Target, ectoine dioxygenase from Alphaproteobacteria: MKLSEIQIDDFNSDGYLFLPKLFSDAEIDVLRAELPRIFSLHREEIERDEISEEIRGAFAMHQYSTTFAALLRHPRLLEPAHQILGSDVYCHQFKIITKQPFGKLDFPWHQDFASWHAHDGMPEPKAMNYAVFLDDVNEFNGPIAFIPGSHREGELASEAETLPGITPLYTMNAETIATLVEKNGIVSPKGPAGSAVFFHSCMAHTSAPNISPWPRNIVYLTCNRTDNFIRTPTRPYYYAGHDFEPIFPLPDNCLSTGDHVQRPAT

Starting nanobody: QVQLVETGGGLVQPGGSLKLSCAASGSGLIFYRMGWYRQAPGKQRELVATMYPGSPYISEDSVKGRFTISRDNAKNTVYLQMNSLKPEDTAVYYCNAKAVQRLGEHYWGQGTQVTVSS

Predicted complex (target, then binder):
Amino acid sequence: MKLSEIQIDDFNSDGYLFLPKLFSDAEIDVLRAELPRIFSLHREEIERDEISEEIRGAFAMHQYSTTFAALLRHPRLLEPAHQILGSDVYCHQFKIITKQPFGKLDFPWHQDFASWHAHDGMPEPKAMNYAVFLDDVNEFNGPIAFIPGSHREGELASEAETLPGITPLYTMNAETIATLVEKNGIVSPKGPAGSAVFFHSCMAHTSAPNISPWPRNIVYLTCNRTDNFIRTPTRPYYYAGHDFEPIFPLPDNCLSTGDHVQRPAT
Amino acid sequence: QVQLVETGGGLVQPGGSLKLSCAASGSGLIFYRMGWYRQAPGKQRELVATMYPGSPYISEDSVKGRFTISRDNAKNTVYLQMNSLKPEDTAVYYCNAKAVQRLGEHYWGQGTQVTVSS
Repeated sequence: MKLSEIQIDDFNSDGYLFLPKLFSDAEIDVLRAELPRIFSLHREEIERDEISEEIRGAFAMHQYSTTFAALLRHPRLLEPAHQILGSDVYCHQFKIITKQPFGKLDFPWHQDFASWHAHDGMPEPKAMNYAVFLDDVNEFNGPIAFIPGSHREGELASEAETLPGITPLYTMNAETIATLVEKNGIVSPKGPAGSAVFFHSCMAHTSAPNISPWPRNIVYLTCNRTDNFIRTPTRPYYYAGHDFEPIFPLPDNCLSTGDHVQRPAT
Repeated sequence: QVQLVETGGGLVQPGGSLKLSCAASGSGLIFYRMGWYRQAPGKQRELVATMYPGSPYISEDSVKGRFTISRDNAKNTVYLQMNSLKPEDTAVYYCNAKAVQRLGEHYWGQGTQVTVSS
């Protein structure tokens, strides 16, 4: 699927693009059916809260799920990436973030590039994220919130914060957020399972805890330009990808071909 | 629904100036991105500039330093000040408004002709 010129203008202006129902219910059912198996694995890529042992998510699912390997290479994700970034891309990060009903997991205001630059040596903010909704997302179950246009400010002041059991995060202070919000407002894309949000690596974004009885599973894929590869790949591969070879799309029906998923080229 | 009314187009000599205005009416406009597209003869419509309530963005490199976008939030009006105009700026200029919420619908004015000719 190719984005229109207006959609590309919207991404460049707003720093994000919301695509309702990008994936069908059947395609989402295939992805969601993998979650119990993934979360039951005894792997360091499976994240649990250190105290409650509550599942918080999983990283690098493409290494142990052929279904998620197919999603990583889906043309509805990769073709827009090539249009927006203008070059070949590789997988920098691929993860599921799970907000359990009534769970405590939150993410303070941050820009992803701050962490990738500081920890992984990513030279420039020439990366982008996809957030694919595996569940319906509403105002109560921990939606992502953005400050539109904040990606144009570049990397803003932040402080490194080590959160227990999750990737280190550079958090932005309230004064900076208040200034940005005064100029541009806050938005929070919401919609049914199968919807997706594309957003720039310098977007200021956050999410509150899930205060509802409904789970919120979102799959995130981070693509980075191959010519922008990270220069200091010292963190585990599942936080910051060490394979800088370009990834190429599968057929559009790669999630819809029944129980058979095409084997990735790599 | 959002309605957009443009004014300020016309004929101007190279090096001259024009100021385009676009008045918006509708509800919830405080969270709309407003701006200008242009379409030259035989070309596709292109983004010139957009503005949130307080944050301008100029898209086209060839107009940076010459064009300024500004906004009067009380009047729901966006302006495009065009200085040092060149023949290649000749186009129909369209006002655009977009809710930056999840649906992202675009609203368009009827367009105003700008002609730069000696």

The site combined an acidic helix near the target's N-terminus with residues around P148, R152, K183 and N184. On the helix, the binder's R33 and K98 formed salt bridges with D10 and D14, H106 met I6 and D10, and framework residue L47 rested on D9. In CDR2, Y52 hydrogen-bonded to the target's S13 and D14, G54 paired backbones with K183, and Y57 lay against S13 and R152.

Numbering runs sequentially along each chain, not by an antibody scheme. All structures and effects below were predicted by a structural model and, though plausible, remain unverified by experiment.

## Step 1: S55Y, Y57E, R102M, H106F

Computed binding fell sharply with these edits, and the starting design remained the running best. The variant could not be placed reliably on the target. H106F removed the group that hydrogen-bonded to the target's D10, and Y57E put an acid where a ring had met S13 and R152. S55 and R102 had only grazed the surface. No single edit could be blamed.

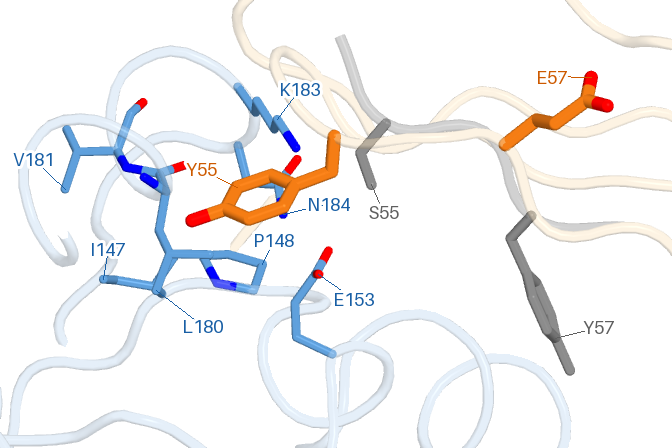
S55Y and Y57E laid onto the earlier pose near target P148, E153, K183 and N184, with old side chains gray, new ones orange and target residues blue. Here and below, any dashes link polar atoms that lie close in one sampled model; a bond that most other predictions lack is treated as absent in the text.

## Step 2: S55N

This edit alone was expected to hurt badly and was dropped. The CDR2 serine had just brushed the target's R152, K183 and N184, and asparagine left the binding position uncertain. Such light contacts did not explain so large a loss.

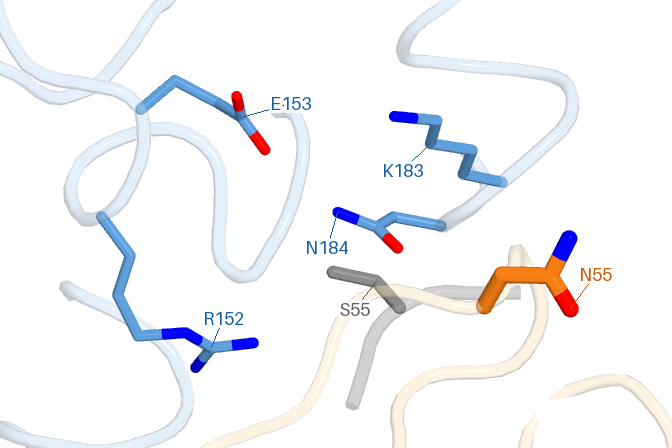
S55N laid onto the earlier pose near target R152, E153, K183 and N184.

## Step 3: G54S, S55N, Y57T, Q101Y

Computed binding again went far down, with no dependable pose, and nothing was kept. G54S restricted the backbone that had paired with the target's K183, Y57T removed the ring beside S13 and R152, and Q101Y added bulk near V187. S55N had already produced a similar loss alone, so little could be learned about the others.

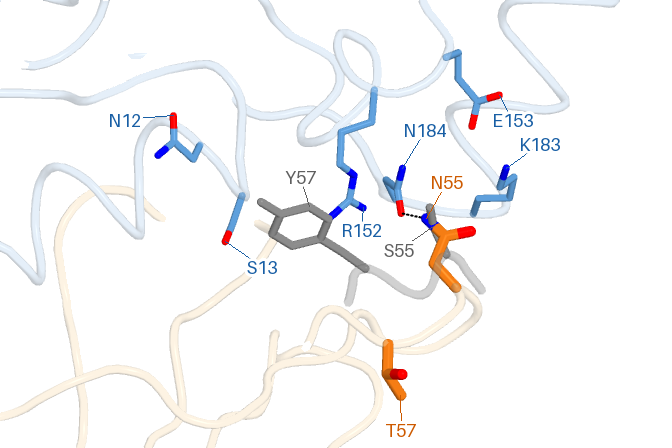
S55N and Y57T near target S13, R152, K183 and N184.

## Step 4: Y52W, P56E, Y57I, R102H

The set was expected to hurt, and the starting design stayed. Tryptophan lacked the hydroxyl with which Y52 could bond to the target's D14, and its larger ring may have fitted poorly beside P148 and N184. With no trustworthy pose and three other edits present, that remained conjecture.

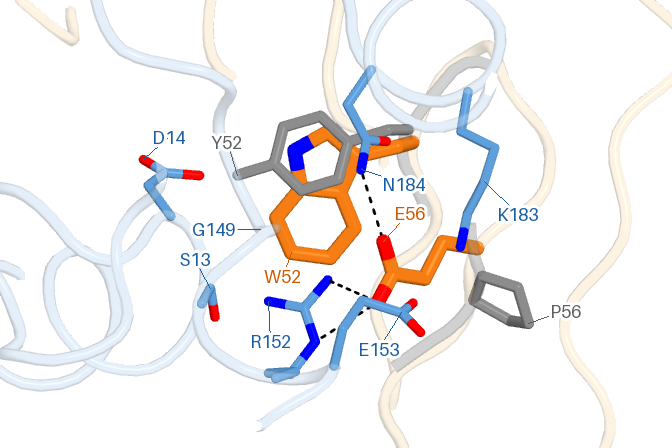
Y52W and P56E near target S13, D14, R152 and N184.

## Step 5: G54K, Y57L, Q101E, R102S

Computed binding went up, and this variant became the running best. Where glycine had offered only backbone, K54 lay along the target's E182 and K183 and formed a salt bridge with E182. In CDR3, E101 hydrogen-bonded through its backbone to the target's Y16, and S102 settled against P189, whereas arginine had only skimmed F18. L57 did not hold the tyrosine's contacts in this model. The new charge pair plausibly contributed, but no edit was isolated.

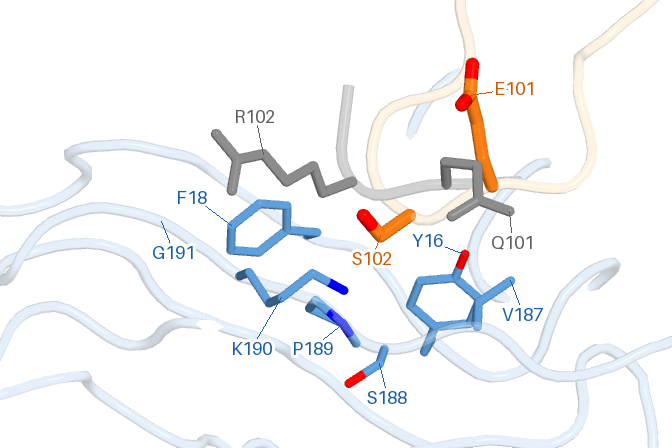
R102S and Q101E near target Y16, F18, V187 and P189.

## Step 6: P53N

The edit was expected to help and was carried forward. Proline at this CDR2 position had made no lasting contact. Asparagine hydrogen-bonded to the backbone of the target's E182, and the binder's V100 came against P148. Exchanging a rigid ring for a polar amide probably let the loop engage the target's exposed backbone.

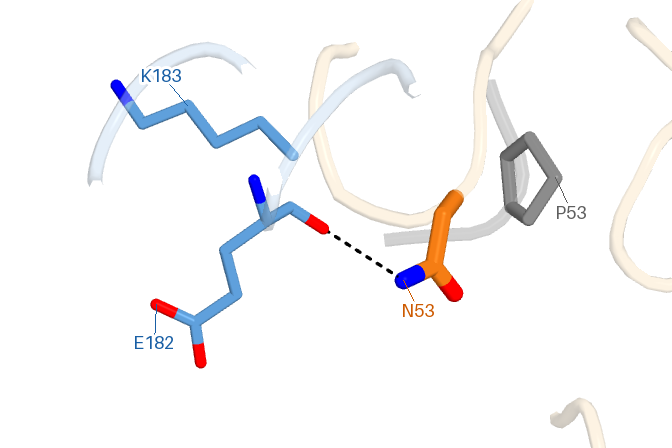
P53N beside target E182 and K183.

## Step 7: E101L

A large drop in computed binding ruled this edit out. Glutamate touched the target's Y16 and V187 only lightly in this comparison, and leucine did no more with I186 and V187. The binder's V100 gained a backbone hydrogen bond to Y16, but S102 lost its hold on F18 and P189. The cost may therefore have come from a shift in CDR3.

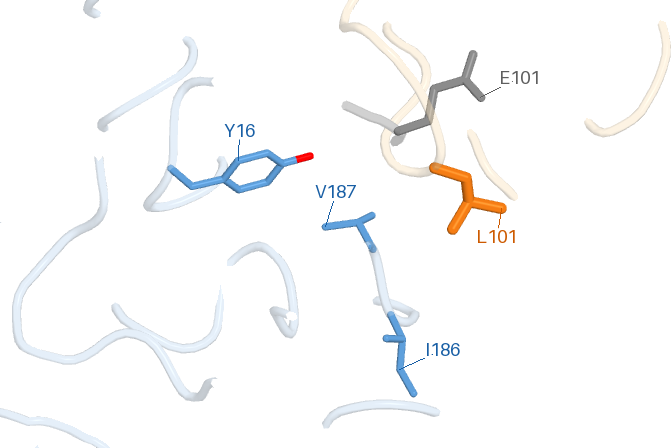
E101L near target Y16, I186 and V187.

## Step 8: Y52D

Aspartate here was expected to hurt greatly, so tyrosine stayed. Y52 had hydrogen-bonded to the target's D14 and covered D14, P148 and N184. D52 reached only N184, while the binder's V100 and S102 slipped off P148 and F18. Losing the ring probably left a gap, and a negative charge near D14 may have added repulsion.

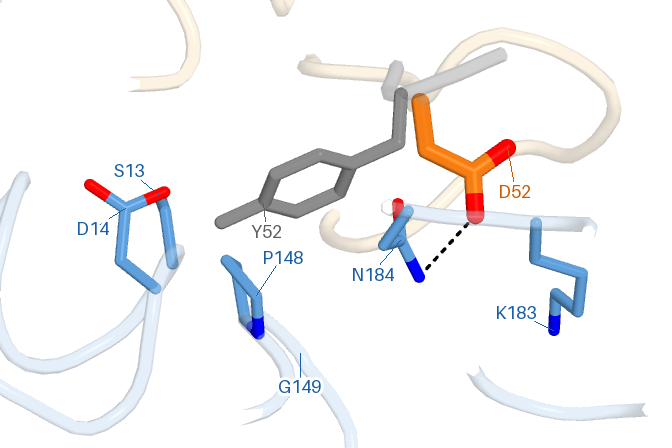
Y52D among target S13, D14, P148 and N184.

## Step 9: R33S

Computed binding plunged, and the edit was discarded. This CDR1 arginine had bridged the target's D10 and D14 while leaning on S13. Serine had neither the charge nor the reach to do so, and the model no longer found a settled pose. R33 appeared to anchor the binder on the acidic helix.

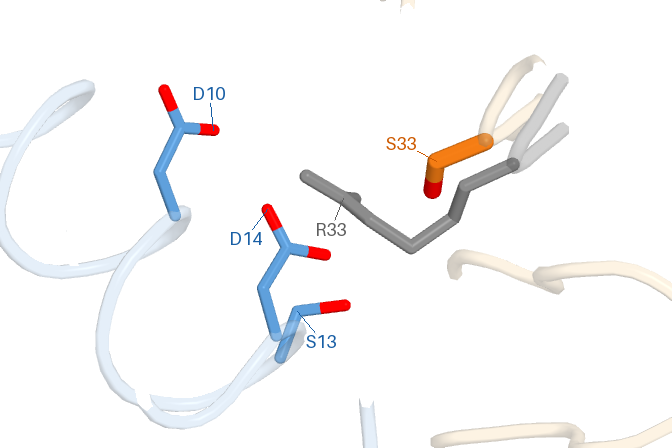
R33S facing target D10, S13 and D14.

## Step 10: S102E

Computed binding went down, and serine was retained. Glutamate touched the same target residues, F18 and P189. Elsewhere the binder's S55 gained contact with K183 and V100 lost P148. Placing a charge against nonpolar rings may have been costly, though the contacts gave no clear explanation.

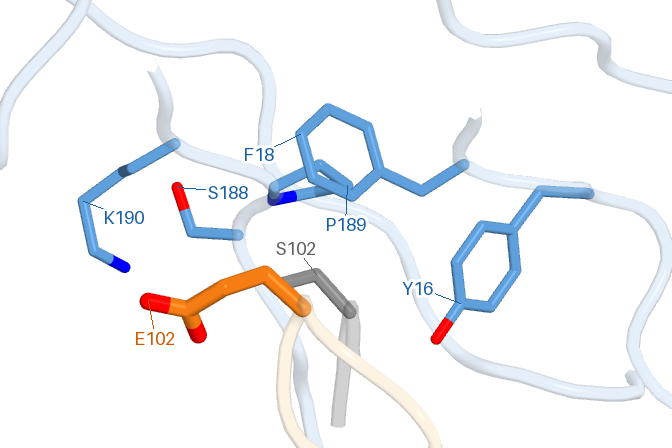
S102E near target Y16, F18, P189 and K190.

## Step 11: S55N

This time computed binding was essentially unchanged, and the running best kept its serine. Asparagine turned a glancing contact into a hydrogen bond with the target's N184, to no net benefit. The contrast with step 2 suggested that an edit's effect depended on its surroundings, which now included N53 and K54.

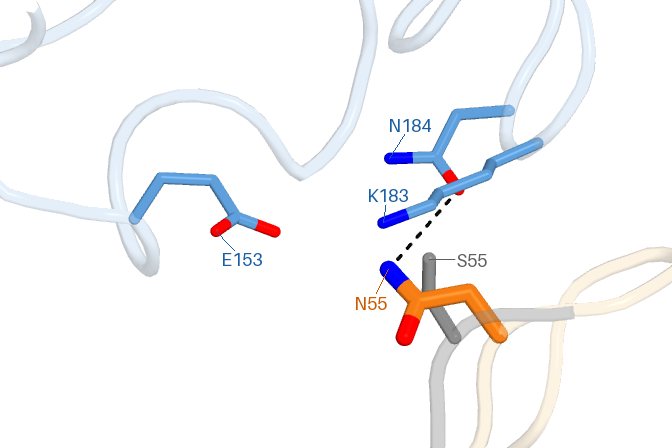
S55N near target E153, K183 and N184.

## Step 12: R33K, Y52M, K54H, L57F

Together these were expected to hurt severely, and none was kept. K33 preserved the salt bridges to the target's D10 and D14, and F57 met S13 and R152, as L57 by now did. M52, however, touched only P148, giving up D14 and N184. H54 paired backbones with K183 but lacked the salt bridge to E182, and the binder's S102 left F18 and P189. Any of these losses could have mattered, and lysine at 33 could not be judged separately.

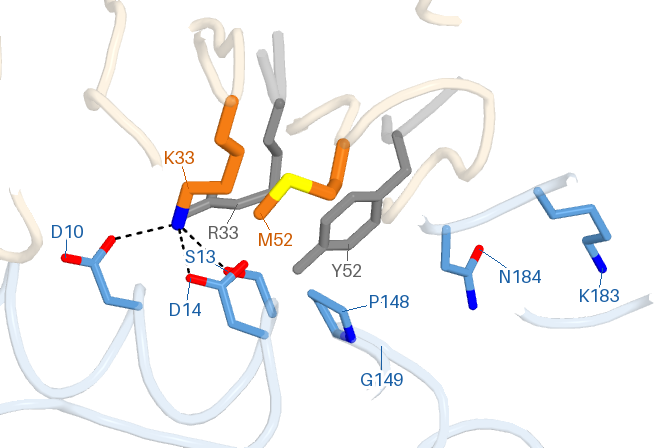
Y52M and R33K near target D10, S13, D14 and P148.

## Step 13: Y52F

Removing the hydroxyl raised computed binding and gave a new running best. Phenylalanine gave up the hydrogen bond to the target's D14 but lay against P148, G149 and N184, and framework residue Y37 gained contact with D9. Set beside Y52D, this suggested that the ring mattered more than its hydrogen bond.

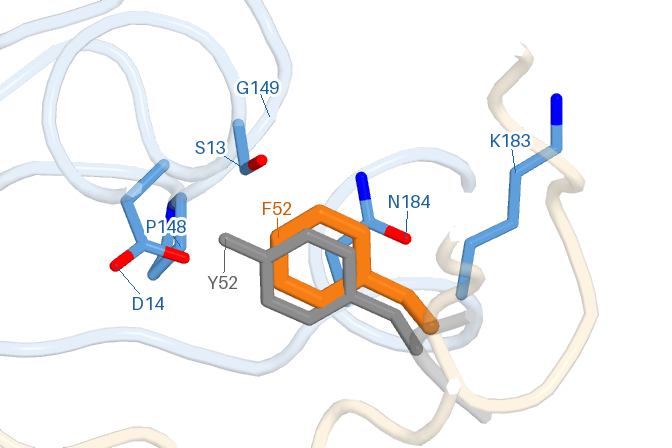
Y52F among target D14, P148, G149 and N184.

## Step 14: L29D, Y32L, F52Y, E101D

This combination was expected to help, and all four edits were adopted. In CDR1, L32 reached the target's P148, a nonpolar contact that Y32 had not made, while position 29 stayed off the interface. The restored Y52 hydrogen-bonded to D14 and to the backbone of S13 and D14, still covering P148 and N184. The binder's N53 and K54 engaged E182 and K183 more fully, although D101 lost the backbone bond to Y16 and V100 left P148. Because the edits came together, the gain did not show that tyrosine itself beat phenylalanine.

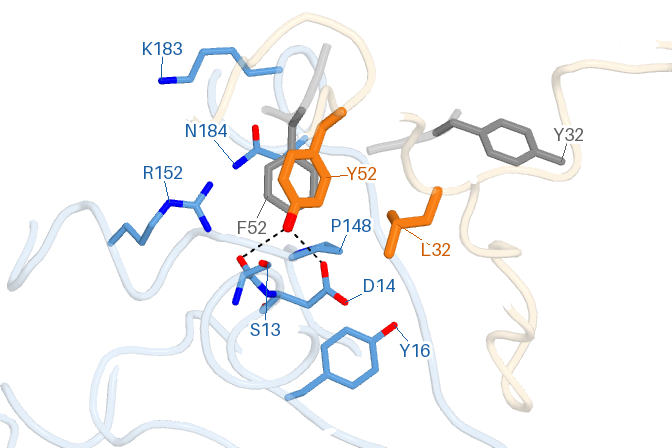
F52Y and Y32L near target S13, D14, P148 and N184.

## Step 15: Y52A

Computed binding dropped steeply, and the running best stood. Alanine lost the tyrosine's contacts with the target's S13, D14, P148 and N184 and merely grazed K183. The binder's N53, K54 and S55 also lost contacts with E182 and K183, suggesting that the ring helped seat the whole CDR2 loop.

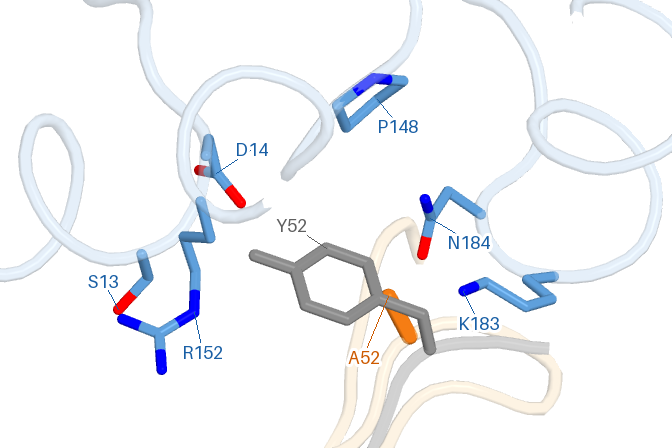
Y52A near target S13, D14, P148 and K183.

## Step 16: L32Y, N53G, K54G, L57F

These edits were expected to do substantial harm and were rejected. Y32 kept the target's P148, reached V187 and hydrogen-bonded to D14 and Y16, while F57 matched leucine's contacts. Both glycines still paired with the backbone of K183, but the hydrogen bond and salt bridge to E182 disappeared, as did the bond from the binder's Y37 to D9. Losing E182 and loosening the loop were plausible causes, though neither was tested alone.

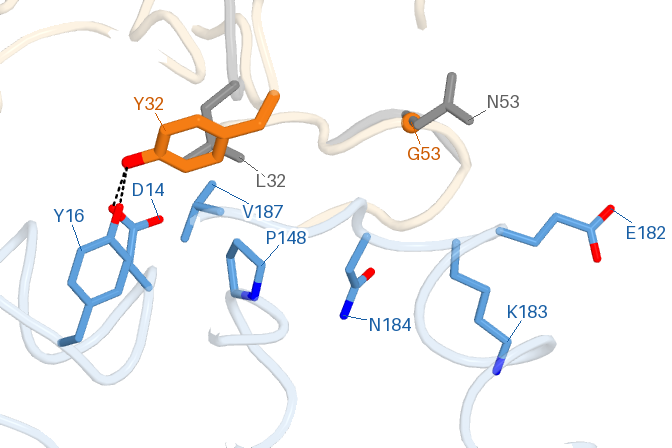
L32Y and N53G near target D14, Y16, P148, E182 and K183.

## The final design and the target's preferences

The best design overall came from step 14. It differed from the start by L29D, Y32L, P53N, G54K, Y57L, Q101D and R102S, with much higher computed binding and a confidently modelled interface.

Final nanobody: QVQLVETGGGLVQPGGSLKLSCAASGSGDIFLRMGWYRQAPGKQRELVATMYNKSPLISEDSVKGRFTISRDNAKNTVYLQMNSLKPEDTAVYYCNAKAVDSLGEHYWGQGTQVTVSS

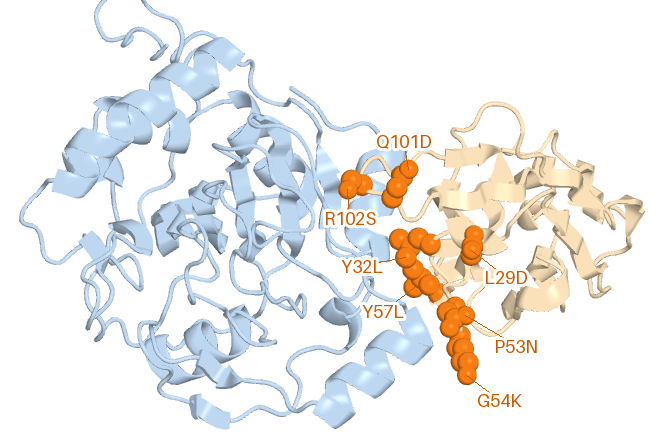
The final complex, with the target pale blue, the binder pale orange and side chains that differ from the start as orange spheres.

The predictions favored long, positive side chains facing the target's D10 and D14, supplied by R33 and K98. The binder's Y37, L47, H106 and W108 covered D9 and I6 on the same helix, although none was tested alone. At binder position 52, they favored tyrosine or phenylalanine against the target's P148 and N184.

Along the target's E182 to N184, the preferred CDR2 combined backbone pairing with a polar N53 and a positive K54. The evidence for N53 came from a single edit, whereas K54, like the nonpolar L32 and L57, was only tested in groups. In CDR3, the predictions favored a small serine at 102 against the target's F18 and P189, and glutamate over leucine at 101, with aspartate also accommodated.

The predictions argued against a short, neutral residue at 33, a small or acidic one at 52, leucine at 101 and glutamate at 102. Asparagine at 55 was at best neutral, even when it added a hydrogen bond.